# Antibody Fv variants against the Desulfurella ATP synthase epsilon chain

Target, the Desulfurella ATP synthase epsilon chain (possibly one domain of it): MEKINCTIVTPEKLIVSKEVDQVIAPGIVGEFGVLPNHVPFISILDVGVVKLFYDNLQDKYVVAGGYLEFDNNVANILCDEVFTKDNVTKEEANKALSELESKLNEEKPNTSEYENINKDLLKYKYILNVLFEGEK

Starting Fv: VH: QVQLVQSGAEVKKPGASVKVSCKAFGYTFTDYAIHWVRQAPGQGLEWVGWILPEVGLTRYAQKFQGRVTMTRDTSISTAYMELSRLRSDDTAVYYCARLVNLNSPYVFDYWGQGTMVTVSS VL: DIQMTQSPSSVSASVGDRVTIACQASQSIGTKLNWYQQRPGKAPQLLIYKASTLHSGVPSRFSGSGSGTDFTLTINSLQPEDFATYYCQQILYKQVTFGGGTKLEIK

Predicted structure:
Amino acid sequence: MEKINCTIVTPEKLIVSKEVDQVIAPGIVGEFGVLPNHVPFISILDVGVVKLFYDNLQDKYVVAGGYLEFDNNVANILCDEVFTKDNVTKEEANKALSELESKLNEEKPNTSEYENINKDLLKYKYILNVLFEGEK
Amino acid sequence: QVQLVQSGAEVKKPGASVKVSCKAFGYTFTDYAIHWVRQAPGQGLEWVGWILPEVGLTRYAQKFQGRVTMTRDTSISTAYMELSRLRSDDTAVYYCARLVNLNSPYVFDYWGQGTMVTVSS
Amino acid sequence: DIQMTQSPSSVSASVGDRVTIACQASQSIGTKLNWYQQRPGKAPQLLIYKASTLHSGVPSRFSGSGSGTDFTLTINSLQPEDFATYYCQQILYKQVTFGGGTKLEIK
Repeated sequence: MEKINCTIVTPEKLIVSKEVDQVIAPGIVGEFGVLPNHVPFISILDVGVVKLFYDNLQDKYVVAGGYLEFDNNVANILCDEVFTKDNVTKEEANKALSELESKLNEEKPNTSEYENINKDLLKYKYILNVLFEGEK
Repeated sequence: QVQLVQSGAEVKKPGASVKVSCKAFGYTFTDYAIHWVRQAPGQGLEWVGWILPEVGLTRYAQKFQGRVTMTRDTSISTAYMELSRLRSDDTAVYYCARLVNLNSPYVFDYWGQGTMVTVSS
Repeated sequence: DIQMTQSPSSVSASVGDRVTIACQASQSIGTKLNWYQQRPGKAPQLLIYKASTLHSGVPSRFSGSGSGTDFTLTINSLQPEDFATYYCQQILYKQVTFGGGTKLEIK
């Protein structure tokens, strides 16, 4: 059974390198999937969740700011930020969310700063809902 | 103590190649990217590219695409930058630097001492 | 691509003076801006990150401010060791961009 060699990286480090059956990624126009032998392409990624499926298992990564390159069953996912349960705590995410909500209330709508705060809010909502769902 | 130690100064002729080394001490070499930044005499800082030592994945600034190759030897915790088809405007100090995440953003927290590369006829 | 513009390109000042250096990004980068100090003949060193957070060991006479596109580095009561070149810097995965630098010279 053919596999995809998938890497997820940040400017700092490798997050994961794994052989997988399928990659699901958050494209700008919607979530998309990649299977083995897909044609070569590059896609810009939105804030959202990358899912790796392998051997009846699934791993999830919250990403912000990046792109996916695919060629010859190699998928390289290069992101400004990648979050896992190992590099962020629920407490940190809740604190960040509260601070961002306060800052958003102080900003005028339709400014670039307002939109950047909203993107950061969405990032932490994904972190809480995807990485820490069901935790107290 | 984290330290990055670079190879010594080089003098090259136009058309030659140069290979600069950067040896890491005091941390796990494969855990962090090594970036390369150069500075022409009297000029500002210019990013060249990076390598992820664990897997050898590289990215280069477009200006250097096709002329730069970054490699590493994990057994001796050393990164390399090779620049080919040298021109006089490649004369610069070449730095390696470690990139780390200080809670969004990424910073260069440790730099090598720099390697002067002089390209002259 | 994000362009980083520093001003002024150089400034002359005396020990004890207050100096302000500006950095402008071509589009909003939030607070994801760093400042580096480079003394003559030395590698750059991290000074401030996240627009306003002093790196460990940096004297309190240094401060950073700003968000979005406009950022400032301020040095209160200049000391002899502060005469150096200062660079702002941003990093998004696609590229690392430095400002052109501001050389701070003794008057």

The site centres on the target's Pro11–Glu12 loop and neighbouring strands, which present hydrophobic Val9, Leu14 and Leu78 alongside acidic Glu69, Asp80 and Glu81. Antibody residues carry H: (heavy) or L: (light) and are numbered sequentially along each chain; target residues have no prefix.

All structures and binding outcomes here are computed, not measured. Each variant is built on, and compared with, the best design so far.

## H:Asn101Lys

H:Asn101Lys, in CDR-H3, is predicted to boost binding and is carried forward. Lysine keeps the backbone hydrogen bond to Glu12 and adds a salt bridge with Glu81, suggesting that positive charge suits this acidic patch. Elsewhere, L:Tyr93 gains contact with Gly65, while H:Arg59 loses its hydrogen bond to Tyr67.

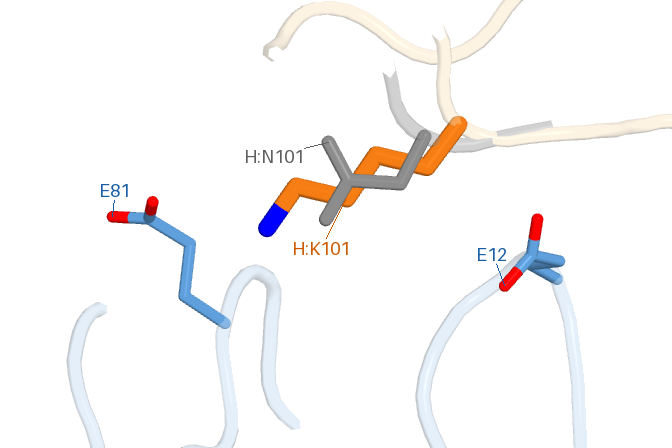
H:Asn101Lys with Glu12 and Glu81, showing the old side chain in gray, the new one in orange and target residues in blue. The close-ups each come from a single predicted structure, whose polar contacts are dashed; the text counts only contacts that most of the models share.

## H:Leu52Trp

H:Leu52Trp, in CDR-H2, gives a far poorer predicted binder. Leucine rests against Val9 and Lys13, and an indole ring may be too large for that space. The variant cannot be placed reliably on the target, so its contacts are unknown.

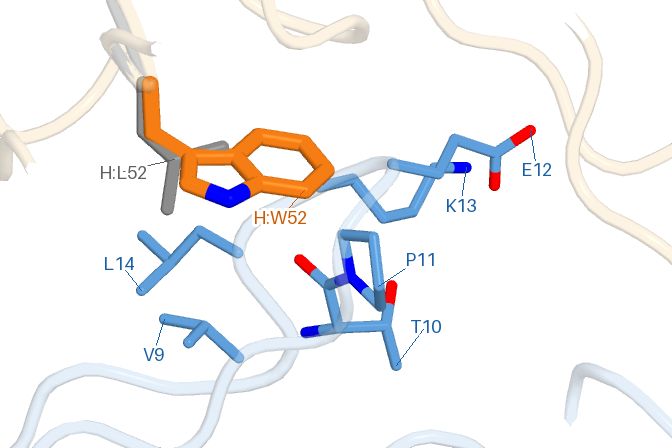
H:Leu52Trp laid onto the earlier design's pose, with target residues Val9 through Leu14.

## H:Trp50Tyr

H:Trp50Tyr, also in CDR-H2, underperforms heavily in silico. Tryptophan packs against Leu78, whereas tyrosine only grazes Leu78 and Thr10, and H:Leu57 loses contact with Val9. The smaller, more polar ring probably covers this hydrophobic surface less well.

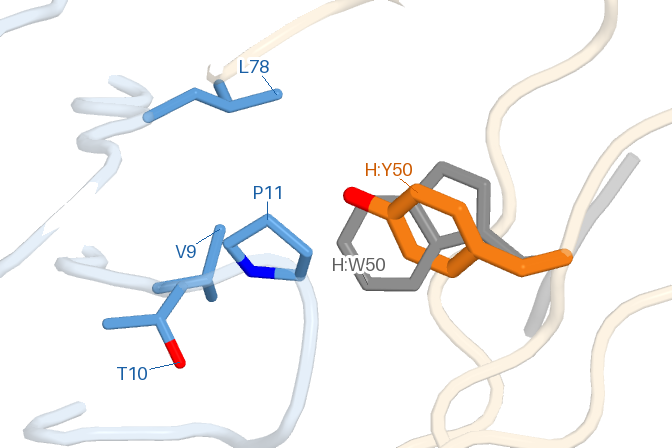
H:Trp50Tyr with Val9, Thr10, Pro11 and Leu78.

## H:Asp31Trp and H:Tyr32Arg

The CDR-H1 pair H:Asp31Trp and H:Tyr32Arg comes out behind in the prediction. Either residue at H:31 merely brushes Glu12 and Lys13. H:Arg32 keeps tyrosine's contact with Glu12 and adds a salt bridge to it, but sits near the positive Lys13. That repulsion may outweigh both the bridge and a restored H:Arg59 hydrogen bond to Tyr67, although the two substitutions cannot be judged separately.

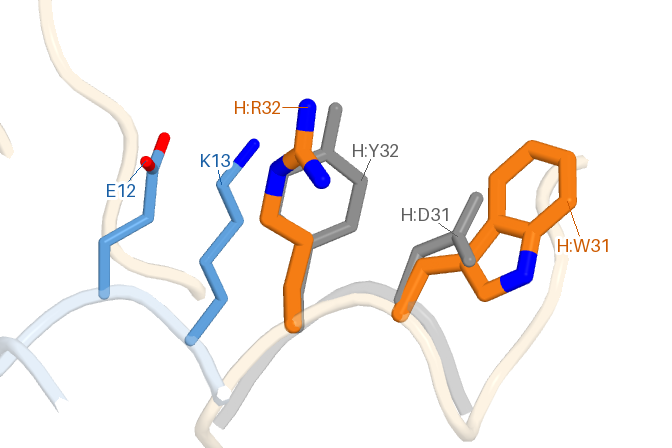
H:Asp31Trp and H:Tyr32Arg with Glu12 and Lys13.

## H:Tyr106Met

H:Tyr106Met, in CDR-H3, is predicted to diminish binding sharply. Tyrosine contacts Pro11, Glu12 and Asp80 and hydrogen-bonds to the Asp80 backbone. Methionine lies along Thr10, Pro11 and Glu12, leaving Asp80. In this background, that exchange appears poorly compensated, even though H:Leu99 gains contact with Glu12 and H:Arg59 regains its bond to Tyr67.

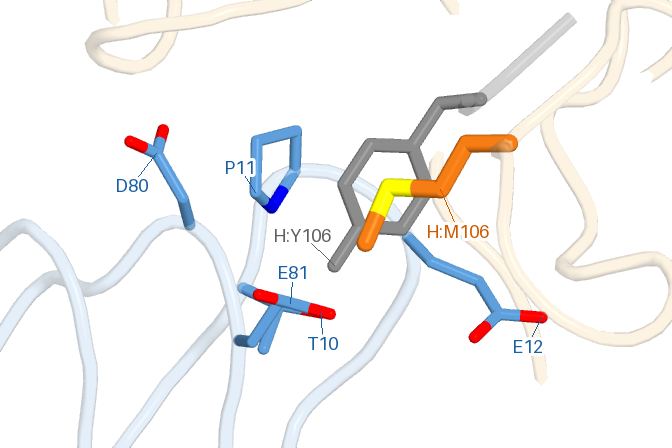
H:Tyr106Met with Thr10, Pro11, Glu12, Asp80 and Glu81.

## H:Leu99Ala and H:Val100Thr

With H:Leu99Ala and H:Val100Thr in CDR-H3, the Fv is predicted to bind far more weakly. Beforehand, H:Leu99 sits against Pro11 and H:Val100 hardly reaches Glu12. Lost packing on Pro11 is a plausible cause, but the variant has no dependable modelled placement and neither substitution is tested alone.

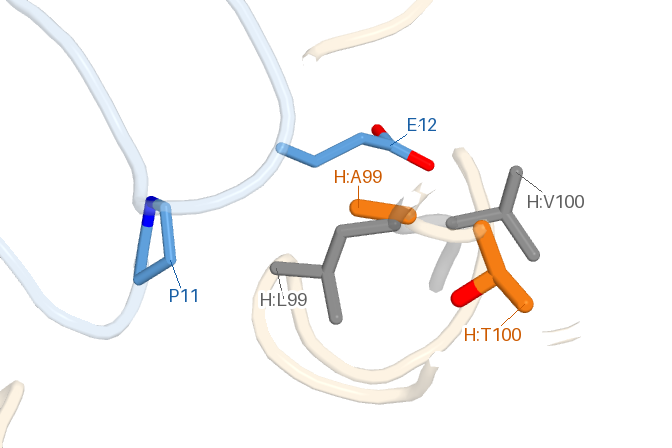
H:Leu99Ala and H:Val100Thr laid onto the earlier design's pose, with Pro11 and Glu12.

## H:Val100Arg

H:Val100Arg leaves predicted binding about unchanged and is not kept. Arginine, like valine, makes only marginal contact with Glu12. A positive charge near an acidic residue seems to add little when the side chain does not engage it.

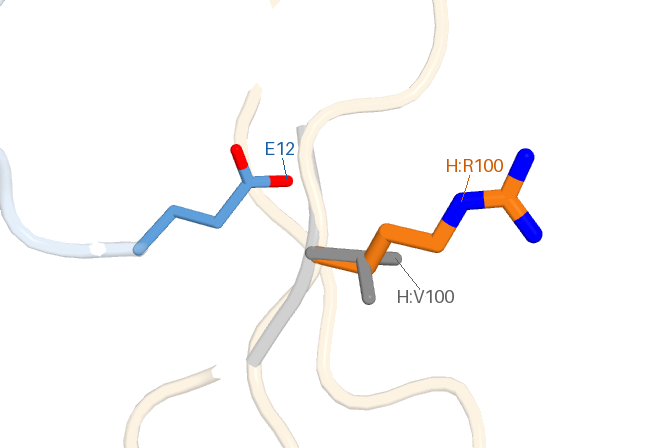
H:Val100Arg with Glu12.

## H:Leu52His and H:Arg59Lys

Combining H:Leu52His and H:Arg59Lys in CDR-H2 puts the variant far behind in the prediction. The original leucine contacts Val9 and Lys13, while the arginine forms a salt bridge with Glu69 and lies against Leu78. Histidine is more polar and lysine shorter, so either could disturb these contacts. No trustworthy arrangement of the complex emerges to distinguish them.

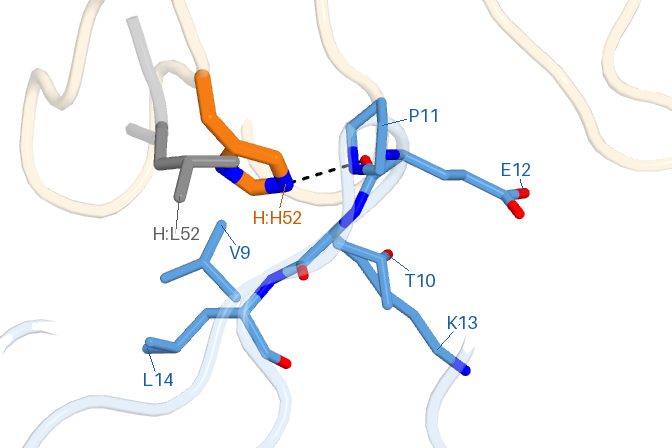
H:Leu52His with target residues Val9 through Leu14.

## H:Arg59Tyr

H:Arg59Tyr yields a poorer predicted binder. Tyrosine gives up the Glu69 salt bridge and Leu78 packing for glancing contacts with Val9 and Asn76, and H:His35 loses its hydrogen bond to the Pro11 backbone. L:Lys94 pairs with Glu69 instead, which apparently does not replace arginine's combination of charge and packing.

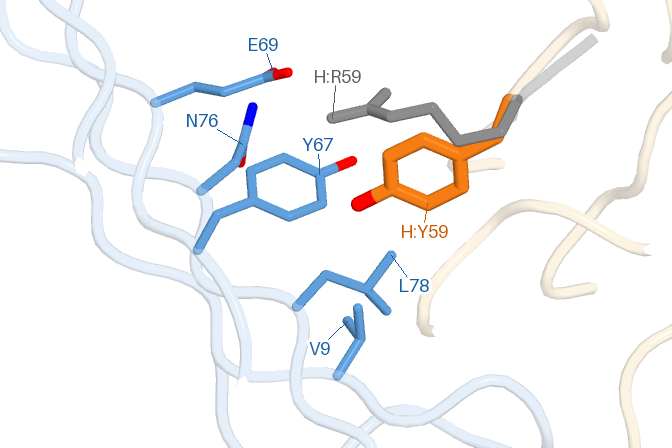
H:Arg59Tyr with Val9, Tyr67, Glu69, Asn76 and Leu78.

## H:Tyr32Asp and L:Tyr93Phe

H:Tyr32Asp in CDR-H1 and L:Tyr93Phe in CDR-L3 together underperform by a wide margin in silico. Aspartate replaces packing against Glu12 with a negative charge beside it. Phenylalanine keeps the Gly65 contact and the backbone hydrogen bond to Asp80, and lies against Tyr67, Leu78, Cys79 and Asp80. Elsewhere, H:Tyr106 stops packing against Asp80 and H:Arg59 regains its bond to Tyr67. Repulsion from Glu12 is the likelier cause, though it is not isolated.

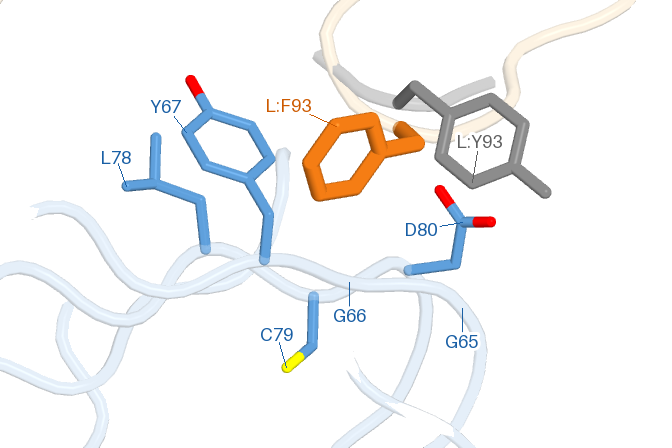
L:Tyr93Phe with Gly65, Gly66, Tyr67, Leu78, Cys79 and Asp80.

## L:Tyr93Ile

L:Tyr93Ile is predicted to boost binding greatly and joins H:Asn101Lys in the best design so far. Isoleucine drops the Gly65 contact, keeps the backbone hydrogen bond to Asp80, and nestles among Thr10, Pro11, Leu78, Cys79 and Asp80. L:Ser28 gains a backbone hydrogen bond to Asn116. A compact, branched side chain may fit better between loop and strand, but tyrosine touches those same residues in the starting design, so contacts alone do not explain the size of the gain.

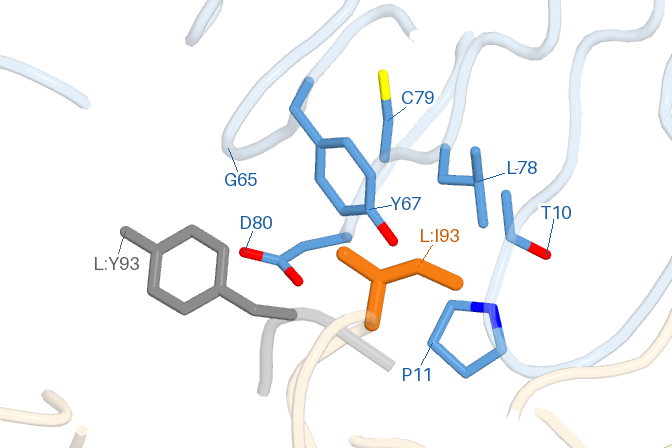
L:Tyr93Ile with Thr10, Pro11, Gly65, Tyr67, Leu78, Cys79 and Asp80.

## H:Leu52Ile and H:Tyr106Pro

The variant with H:Leu52Ile and H:Tyr106Pro comes out ahead in the prediction, and both substitutions are carried forward. Isoleucine adds Leu14 to leucine's contacts with Val9 and Lys13. Proline retains only Glu12 among tyrosine's partners, so an Asp80 contact from H:106 is evidently dispensable in this combination.

Nearby contacts shift too. H:Lys101 trades its Glu12 hydrogen bond and Glu81 salt bridge for packing against Glu12, H:Ser104 hydrogen-bonds to Glu81, and H:Tyr32 no longer rests on Glu12. The benefit could come from wider hydrophobic coverage, a stiffer CDR-H3, or both.

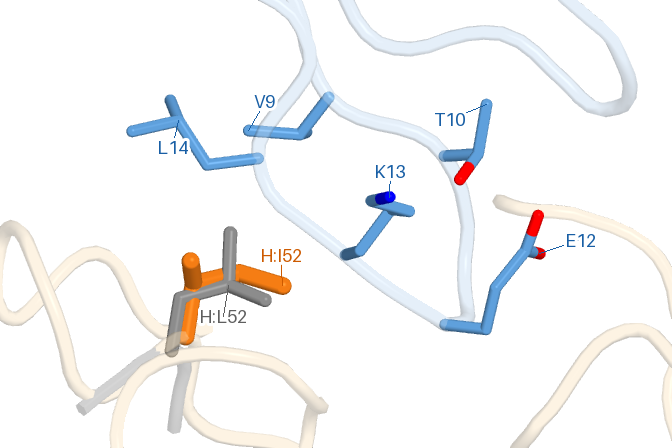
H:Leu52Ile with Val9, Thr10, Glu12, Lys13 and Leu14.

## L:Gly30Asp

L:Gly30Asp, in CDR-L1, comes out roughly level in the prediction and is not adopted. Glycine has no consistent target contact, while aspartate approaches the like charges of Glu113 and Asp120. Solvent may screen the repulsion at this edge of the interface.

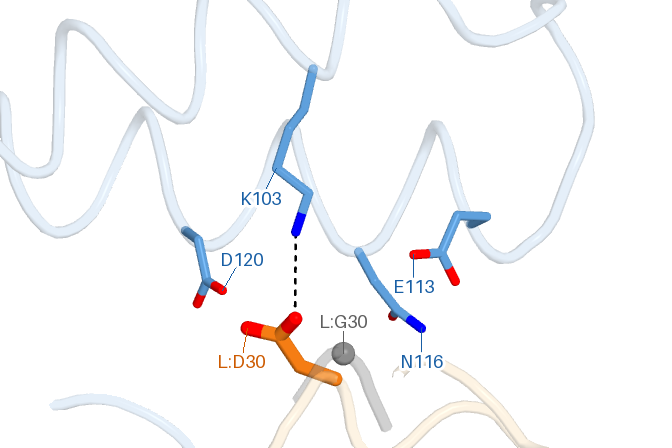
L:Gly30Asp with Lys103, Glu113, Asn116 and Asp120.

## H:Val55Gln

With H:Val55Gln in CDR-H2, the Fv is predicted to bind much more weakly. Valine packs against Leu14, whereas glutamine only skims Thr7, Leu14 and Ser17. H:Ile52 also loses Val9, although L:Ser28 gains a backbone hydrogen bond to Asn116. The longer, polar side chain probably loosens this hydrophobic cluster.

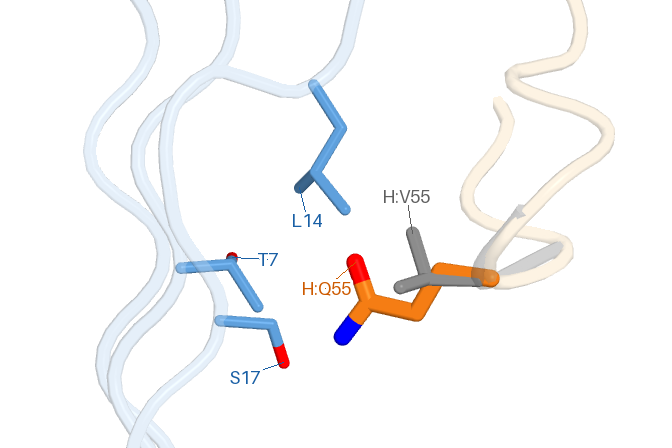
H:Val55Gln with Thr7, Leu14 and Ser17.

## H:Lys101Arg

H:Lys101Arg performs about the same in silico, so lysine stays. Arginine keeps the packing against Glu12, adding a salt bridge to it and a hydrogen bond to the Asp80 backbone. These extra bonds bring no clear predicted advantage, suggesting that either positive residue serves here.

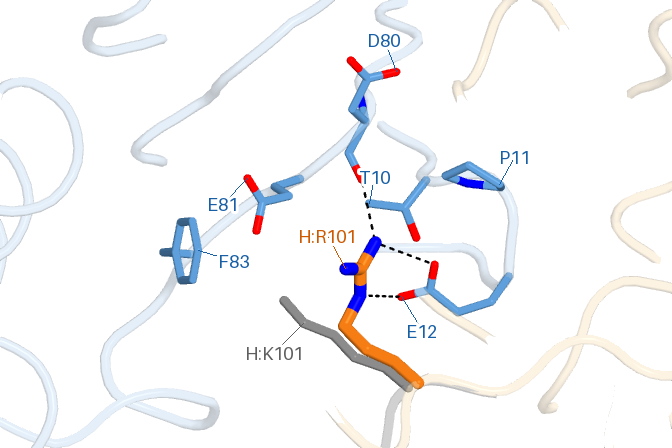
H:Lys101Arg with Thr10, Pro11, Glu12, Asp80, Glu81 and Phe83.

## The best design and what the predictions favor

The best design overall carries H:Leu52Ile, H:Asn101Lys, H:Tyr106Pro and L:Tyr93Ile. It is a far better predicted binder than the starting Fv, and its interface is modelled with confidence.

Final Fv: VH: QVQLVQSGAEVKKPGASVKVSCKAFGYTFTDYAIHWVRQAPGQGLEWVGWIIPEVGLTRYAQKFQGRVTMTRDTSISTAYMELSRLRSDDTAVYYCARLVKLNSPPVFDYWGQGTMVTVSS VL: DIQMTQSPSSVSASVGDRVTIACQASQSIGTKLNWYQQRPGKAPQLLIYKASTLHSGVPSRFSGSGSGTDFTLTINSLQPEDFATYYCQQILIKQVTFGGGTKLEIK

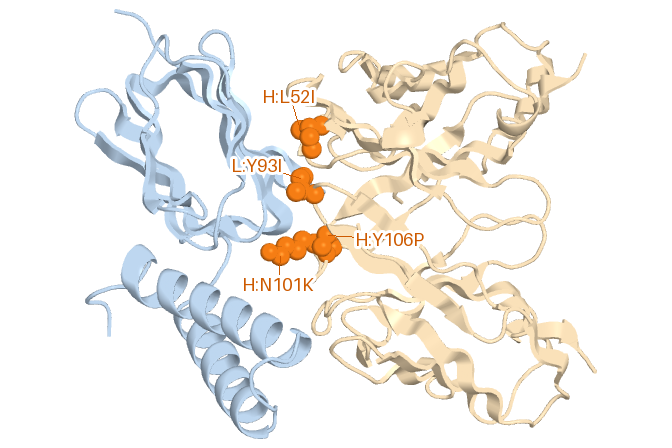
The final complex, with the target in pale blue, the Fv in pale orange and side chains that differ from the start as orange spheres.

The predictions favor close-fitting hydrophobic side chains around Val9, Pro11, Leu14 and Leu78. That means isoleucine at L:93, tryptophan at H:50, valine at H:55, isoleucine or leucine at H:52, and probably leucine at H:99. Hydrogen bonds from H:Ala33 and H:His35 to the backbone of the Pro11–Glu12 loop, and from the L:93 backbone to Asp80, appear in both the starting and final models.

Facing the acidic residues, they favor arginine at H:59 and lysine or arginine at H:101. Proline at H:106 is supported only together with H:Ile52. H:100 and L:30 tolerate the charges tried, without benefit.

The predictions argue against a bulky ring at H:52, a smaller ring at H:50, glutamine at H:55, tyrosine at H:59 and methionine at H:106. Paired substitutions also caution against either charge at H:32, where the target places Glu12 and Lys13 side by side.